Researcher: The target is the general stress protein CsbD, or possibly one domain of it: MSAGSARLTFTQKALRERWDDVKQQWSDQVSRDFEKNHLLPLDHQTSAAIRAMDKIAEVLHKIRQDCS

The starting binder is a nanobody: QVQLVESGGGSVQAGGSLRLSCAASGNTSSIKYMGWFRQGPGKEREGVASIHPEYDVTYYTDSVKGRFTISQDNAKNTIYLQMNSLKPEDTAMYFCAGSTNSLGSGLEPDDYDYWGRGTQVTVSS

Structure prediction before any mutation:
Amino acid sequence: MSAGSARLTFTQKALRERWDDVKQQWSDQVSRDFEKNHLLPLDHQTSAAIRAMDKIAEVLHKIRQDCS
Amino acid sequence: QVQLVESGGGSVQAGGSLRLSCAASGNTSSIKYMGWFRQGPGKEREGVASIHPEYDVTYYTDSVKGRFTISQDNAKNTIYLQMNSLKPEDTAMYFCAGSTNSLGSGLEPDDYDYWGRGTQVTVSS
């Protein structure tokens, strides 16, 4: 895991925890629509970005091995 | 505690179809989303499809889009995976999983808290 993907993973998990806290005090149609239409897609795309960053780091590691 | 039990696995020829079921029991109200994962021989477990039952939002890994459909029956606490146009590369142990967090990618194994024992799917050419 690269330093960049580790920071993004940490921030993603922090957002998940904060949202869980907010939901304990805010649970109406507006909060459900916000979760469904904004937070779920953001979380999904964030995970895809983390996977892509880790894949790039793996490729670069193999290149360094092959060139050393 | 939550228990997940998969069924519906088996052997089919390429091009065939199977329908997997996963029944959840126990403290099922704690589960916020469910998904299907698979693990082929010598490979890591990978996400296949997921569903957020409250919102009926689904995600699929690219290799199964258009062929697999995840669905739910909330009255029975059950999710399904309809697998059509099966290919030999779909051969794997298929696992049902559940997450207690309301946010999550839906396709990352580390985001899931409960796991079933798995059901084998084998697709012969």

Where do they meet?

Modeller: On the target's helices. All structures and outcomes here are computed, with no lab measurement behind them. Numbering is sequential along each chain, without an antibody scheme.

The binder's CDR2 loop lies against target Arg32, Glu35, Lys36, Leu40 and His44. Its CDR3 loop reaches a nonpolar patch of Trp19, Leu39 and Leu40, along with charged neighbours including Arg16, Asp20, Asp43 and Arg51. Each candidate is built on and compared with the incumbent, the best design so far.

Researcher: What does Tyr55His + Asn101Ser do to affinity for the target?

Modeller: It raises predicted affinity, and this candidate becomes the incumbent. In CDR2, His55 keeps the tyrosine's packing against target Arg32, Glu35, Lys36 and Leu40, and its hydrogen bond to Glu35. In CDR3, Ser101 hydrogen-bonds to target Asp20, which the asparagine only grazed. That bond may help, but neither mutation can be credited alone.

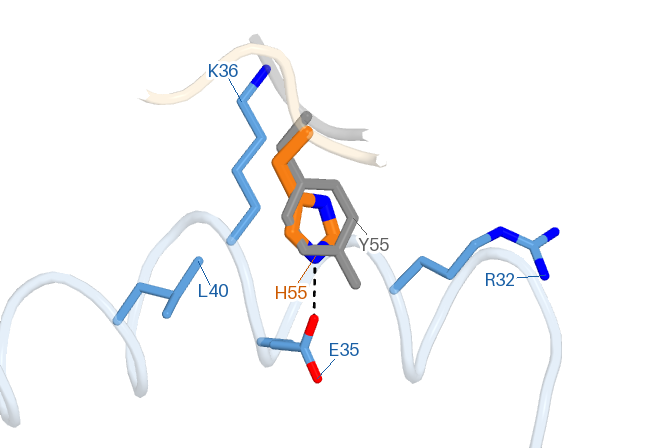
Tyr55His beside target Arg32, Glu35, Lys36 and Leu40, with the old side chain gray, the new one orange and target residues blue. Each close-up shows one of several predicted models, with close polar atoms joined by dashes; the discussion ignores those that don't recur across predictions.

Researcher: What does Ser105Gln do to the binder's affinity?

Modeller: It lowers it in the prediction. Ser105, in CDR3, makes backbone hydrogen bonds with target Asp43 and His44. Glutamine merely rests against His44, and binder Tyr59 loses its own contact with that histidine. The longer side chain may disturb the loop's close approach.

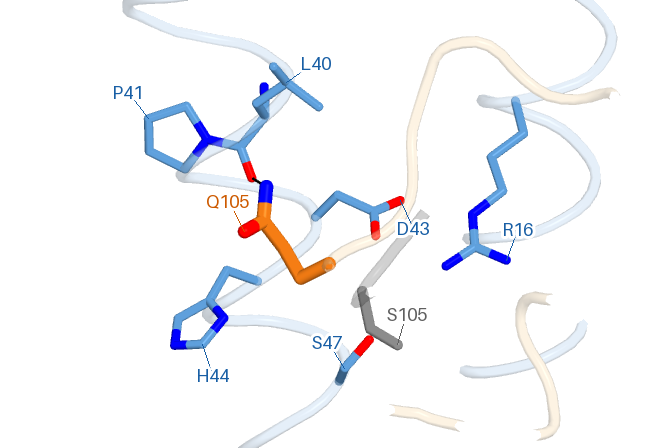
Ser105Gln near target Asp43, His44 and Ser47.

Researcher: After Leu103Glu, does binding go down, go up or stay level?

Modeller: Predicted binding goes down sharply. Leu103, in CDR3, nestles against target Arg16, Trp19, Leu39 and Leu40. With glutamate, no reliable bound arrangement emerges, so new contacts cannot be described. Stripping water from a charge to place it on this largely nonpolar patch is probably too costly.

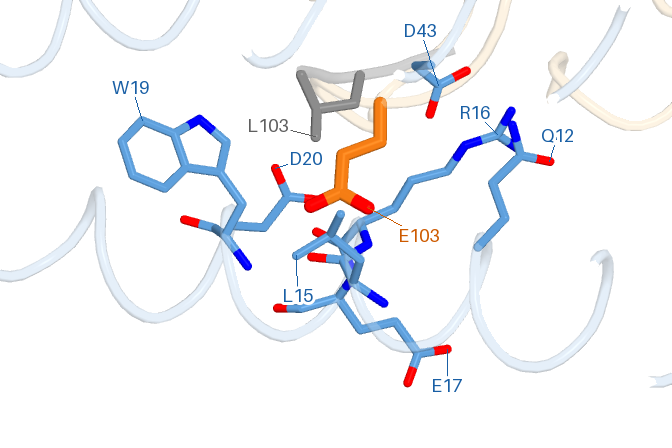
Leu103Glu laid onto the earlier design's pose, near target Arg16, Trp19 and Asp20.

Researcher: Rate Ser102Arg as a modification to binding.

Modeller: Beneficial, the prediction says, so it joins the incumbent. Ser102, in CDR3, hydrogen-bonds to target Asp20 and Lys23. Arginine keeps the backbone bond to Asp20, lies along Trp19, Lys23 and Glu35, and forms a salt bridge with Glu35. Binder Tyr59 also gains a hydrogen bond to the target's Leu40 backbone. These gains apparently outweigh the nearby positive charge of Lys23 and the loss of Ser101's bond to Asp20.

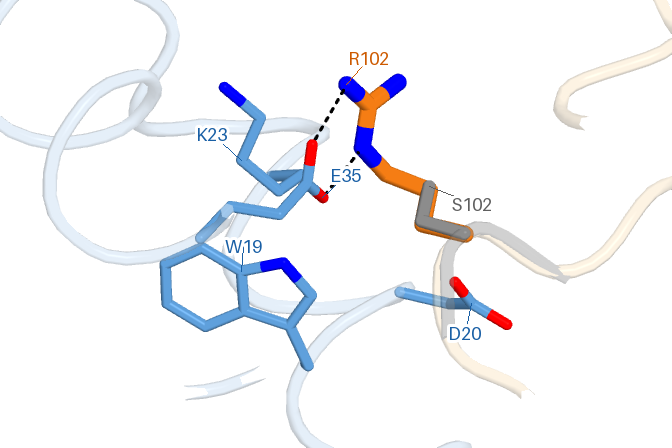
Ser102Arg among target Trp19, Asp20, Lys23 and Glu35.

Researcher: Should Val57Glu go into an affinity-maturation round?

Modeller: No, it is predicted to undermine binding badly. Val57, in CDR2, packs against target Lys36. Glutamate might seem a natural partner for lysine, but it hardly reaches it. Binder His52 and His55 also lose packing on target Leu40 and Arg32, respectively. CDR3 gains backbone hydrogen bonds to target Asp43 and Lys13, which seemingly cannot offset the loosened CDR2.

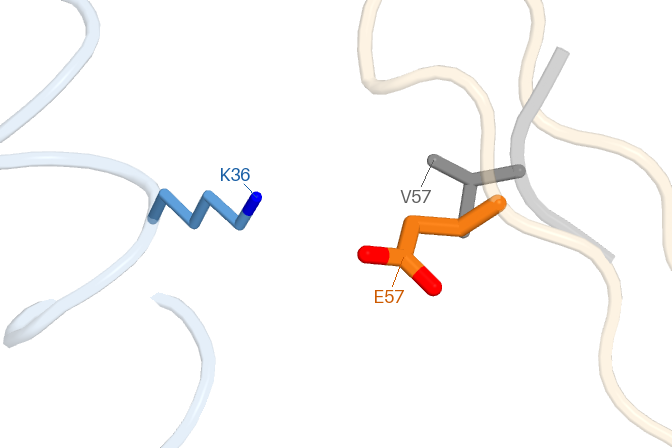
Val57Glu beside target Lys36, with the old binder laid onto the new pose.

Researcher: Evaluate the effect of Tyr59Gln + Gly104Val on affinity.

Modeller: Computed affinity decreases greatly. In CDR2, Gln59 still touches target His44 and hydrogen-bonds to it, but gives up the tyrosine's bond to the Leu40 backbone. In CDR3, Val104 only skims the target, much as glycine did. Despite new hydrogen bonds elsewhere, binder Arg102 leaves target Trp19 and Ser105 loses its backbone bond to His44. Valine may restrict a loop shape that glycine allows, though either mutation could be responsible.

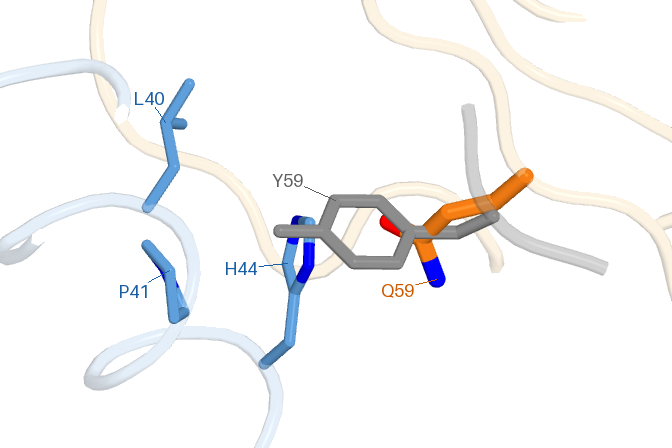
Tyr59Gln near target Leu40, Pro41 and His44.

Researcher: What happens to affinity with Arg102Val + Leu103Met?

Modeller: It falls steeply in the model. Val102 is too short to replace arginine's packing on target Trp19 and cannot form the Glu35 salt bridge. Met103 stays on Arg16, Trp19 and Leu39 but trades Leu40 for Asp43. Losing arginine is a plausible cause, although methionine's share is unresolved.

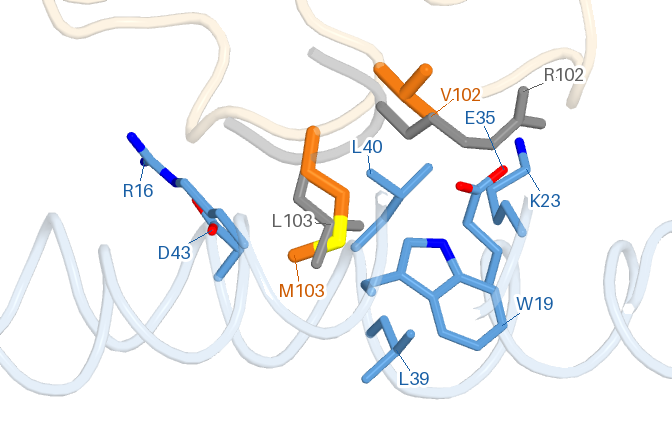
Arg102Val + Leu103Met near target Trp19, Glu35, Leu39 and Leu40.

Researcher: What does Leu103Asp do to the binder's affinity?

Modeller: It lowers predicted affinity drastically. Leucine's packing on target Arg16, Trp19, Leu39 and Leu40 gives way to a complex the model cannot place with confidence. Both acids now give this result, suggesting that the patch disfavors negative charge despite the adjacent Arg16.

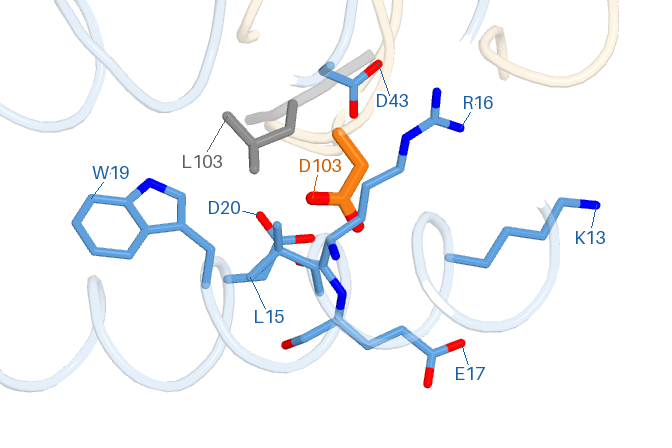
Leu103Asp laid onto the earlier design's pose, near target Arg16, Trp19 and Asp20.

Researcher: Which way does binding go after Asp111Thr?

Modeller: A long way down, by prediction. Asp111, in CDR3, forms a salt bridge with target Arg16, whereas neutral threonine scarcely meets it. Binder Ser105 also loses its backbone bond to target His44. The charge pair probably helps hold the loop in place.

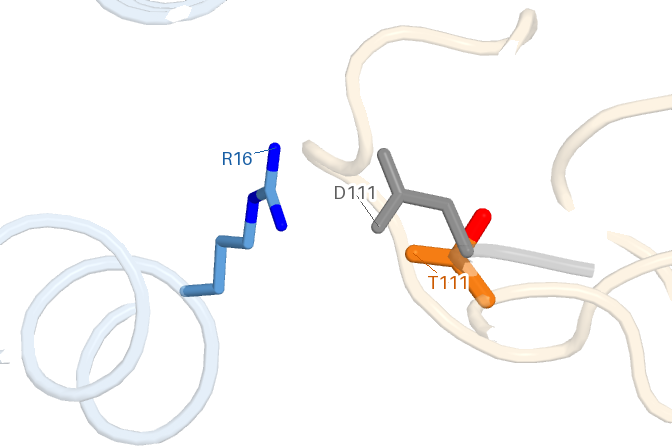
Asp111Thr beside target Arg16.

Researcher: How would you rate Ser105Asp?

Modeller: As beneficial to predicted binding, and it is carried into the incumbent. In place of serine's backbone bonds with target Asp43 and His44, aspartate packs against His44, hydrogen-bonds to it and forms a salt bridge with Arg51. Binder Gly104 picks up a backbone bond to Asp43, and Glu108 gains packing on Arg51. A short, negative side chain seems well matched to this histidine and arginine.

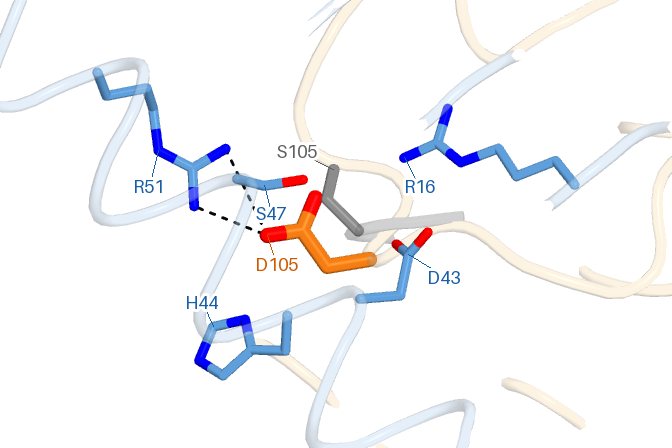
Ser105Asp near target Asp43, His44, Ser47 and Arg51.

Researcher: Does Asp105Tyr + Asp111Ile belong in a maturation round?

Modeller: No, modelled binding is far weaker. Tyr105 touches target His44 and makes a backbone bond to Asp43, but loses the Arg51 salt bridge. Ile111 loses the bridge to Arg16. Binder Glu108 switches from Arg51 to Arg16, and Val57 comes off target Lys36. One acid apparently cannot serve both arginines, though the two mutations' costs cannot be separated.

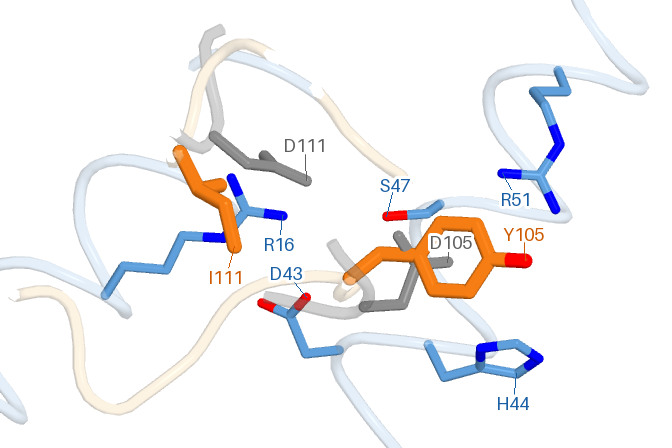
Asp105Tyr + Asp111Ile near target Arg16, His44 and Arg51.

Researcher: Evaluate Asp105Asn for its effect on affinity.

Modeller: Predicted affinity decreases greatly. Asn105 makes a backbone bond to target Asp43 and touches Ser47, but loses aspartate's contacts with His44 and Arg51. Gly104's bond to Asp43 and Glu108's packing on Arg51 go too. Asparagine is nearly aspartate's size but neutral, so this is the clearest evidence that charge matters here.

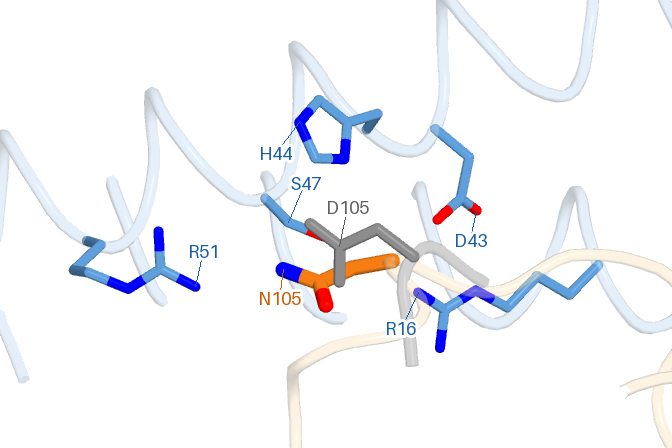
Asp105Asn near target Asp43, His44, Ser47 and Arg51.

Researcher: What does Tyr59Phe do to affinity?

Modeller: It leaves predicted affinity about the same, and the incumbent keeps tyrosine. By this stage Tyr59 simply packs on target His44, and phenylalanine does likewise. The hydroxyl appears dispensable in this design.

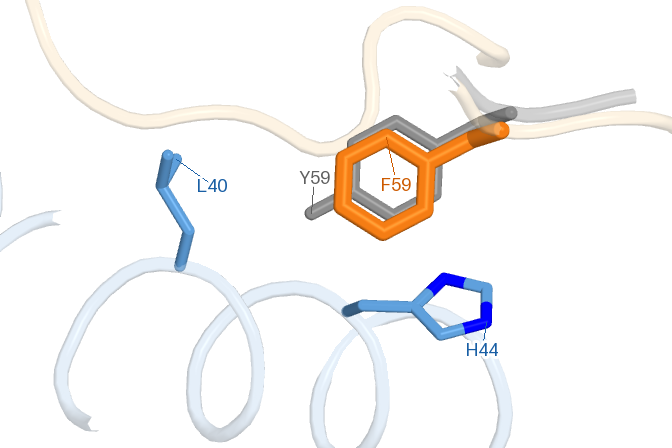
Tyr59Phe near target Leu40 and His44.

Researcher: What does Leu103Phe + Gly104Val do to the binder's affinity?

Modeller: It lowers computed affinity substantially. Phe103 keeps leucine's partners and adds target Glu35 and Asp43, but Val104 loses glycine's backbone bond to Asp43. Binder Arg102 loses its hold on target Trp19 and Asp20, and Glu54 leaves Arg32. The added bulk may displace neighbours. Both candidates containing Val104 fare poorly, but neither isolates it.

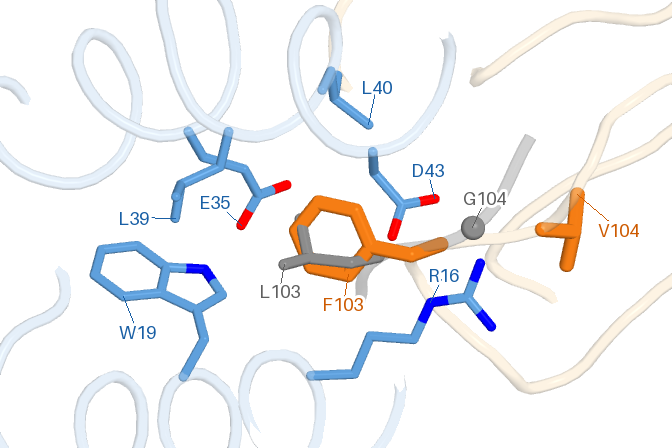
Leu103Phe + Gly104Val near target Trp19, Leu39, Leu40 and Asp43.

Researcher: After Tyr59His + Asp105Gly, where does binding go?

Modeller: Sharply down in the prediction. His59 still packs on target His44, but Gly105 has no lasting contact, giving up both His44 and Arg51. Binder Asp111 also comes close to the like-charged target Asp43. Losing Asp105 fits the asparagine result, though His59 may contribute.

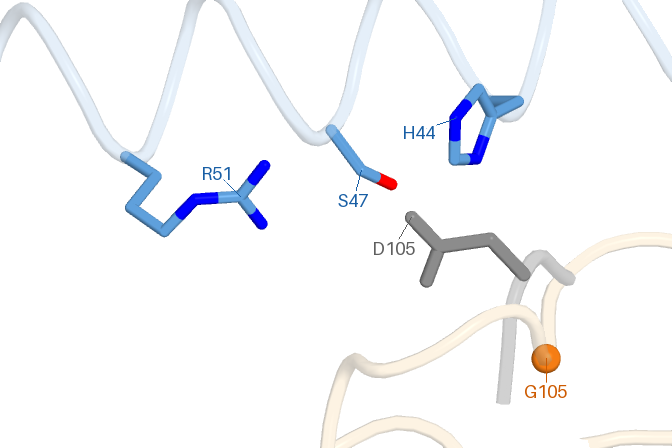
Asp105Gly near target His44, Ser47 and Arg51.

Researcher: Rate Ser101Asn + Asp105Tyr as a modification.

Modeller: Very harmful to predicted binding. Ser101 by now only brushes target Asp20, and Asn101 makes no stable contact. Tyr105 makes none either, forfeiting His44 and Arg51. Binder His55 and Leu103 gain contacts, but Arg102 loses its backbone bond to Asp20 and Glu108 its packing on Arg51. Removing Asp105 is the likelier cause, although the mutations come together.

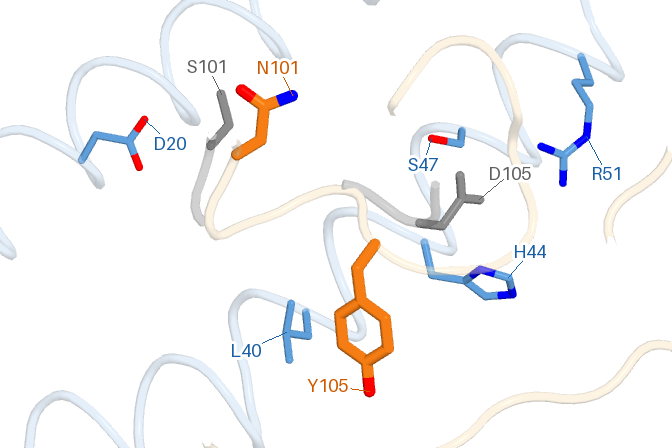
Ser101Asn + Asp105Tyr near target Asp20, His44 and Arg51.

Researcher: Which design comes out best overall?

Modeller: The one carrying Tyr55His + Asn101Ser + Ser102Arg + Ser105Asp. It is predicted to bind far better than the starting nanobody, with a confidently modelled interface.

Its sequence is: QVQLVESGGGSVQAGGSLRLSCAASGNTSSIKYMGWFRQGPGKEREGVASIHPEHDVTYYTDSVKGRFTISQDNAKNTIYLQMNSLKPEDTAMYFCAGSTSRLGDGLEPDDYDYWGRGTQVTVSS

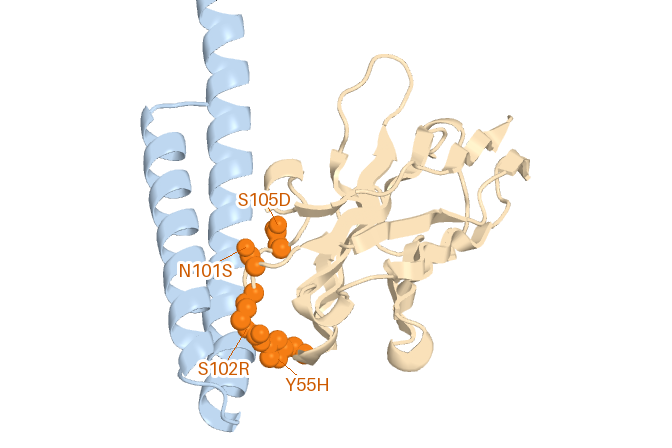
The whole final complex, with the target pale blue, the binder pale orange and side chains that differ from the start as orange spheres.

Researcher: What does this target want from a binder?

Modeller: The predictions favor a nonpolar anchor surrounded by well-placed charges. In CDR3, that means Leu103 on target Trp19, Leu39 and Leu40, with Arg102 reaching target Glu35. Acids at binder positions 105 and 111 pair with target Arg51 and Arg16, respectively, and binder Glu108 also engages Arg51.

In CDR2, they favor compact, nonpolar Val57 against target Lys36, and tyrosine or phenylalanine at 59 against target His44. His55 and Ser101 are supported only as a pair, and keeping Gly104 is prudent, though it is never changed alone.

The predictions argue against acids at binder position 103, glutamate at 57, glutamine at 105, and removing the negative charge at 105 or 111. An opposite charge nearby is not enough: a charged side chain seems to help only where it reaches its partner without sacrificing nonpolar packing.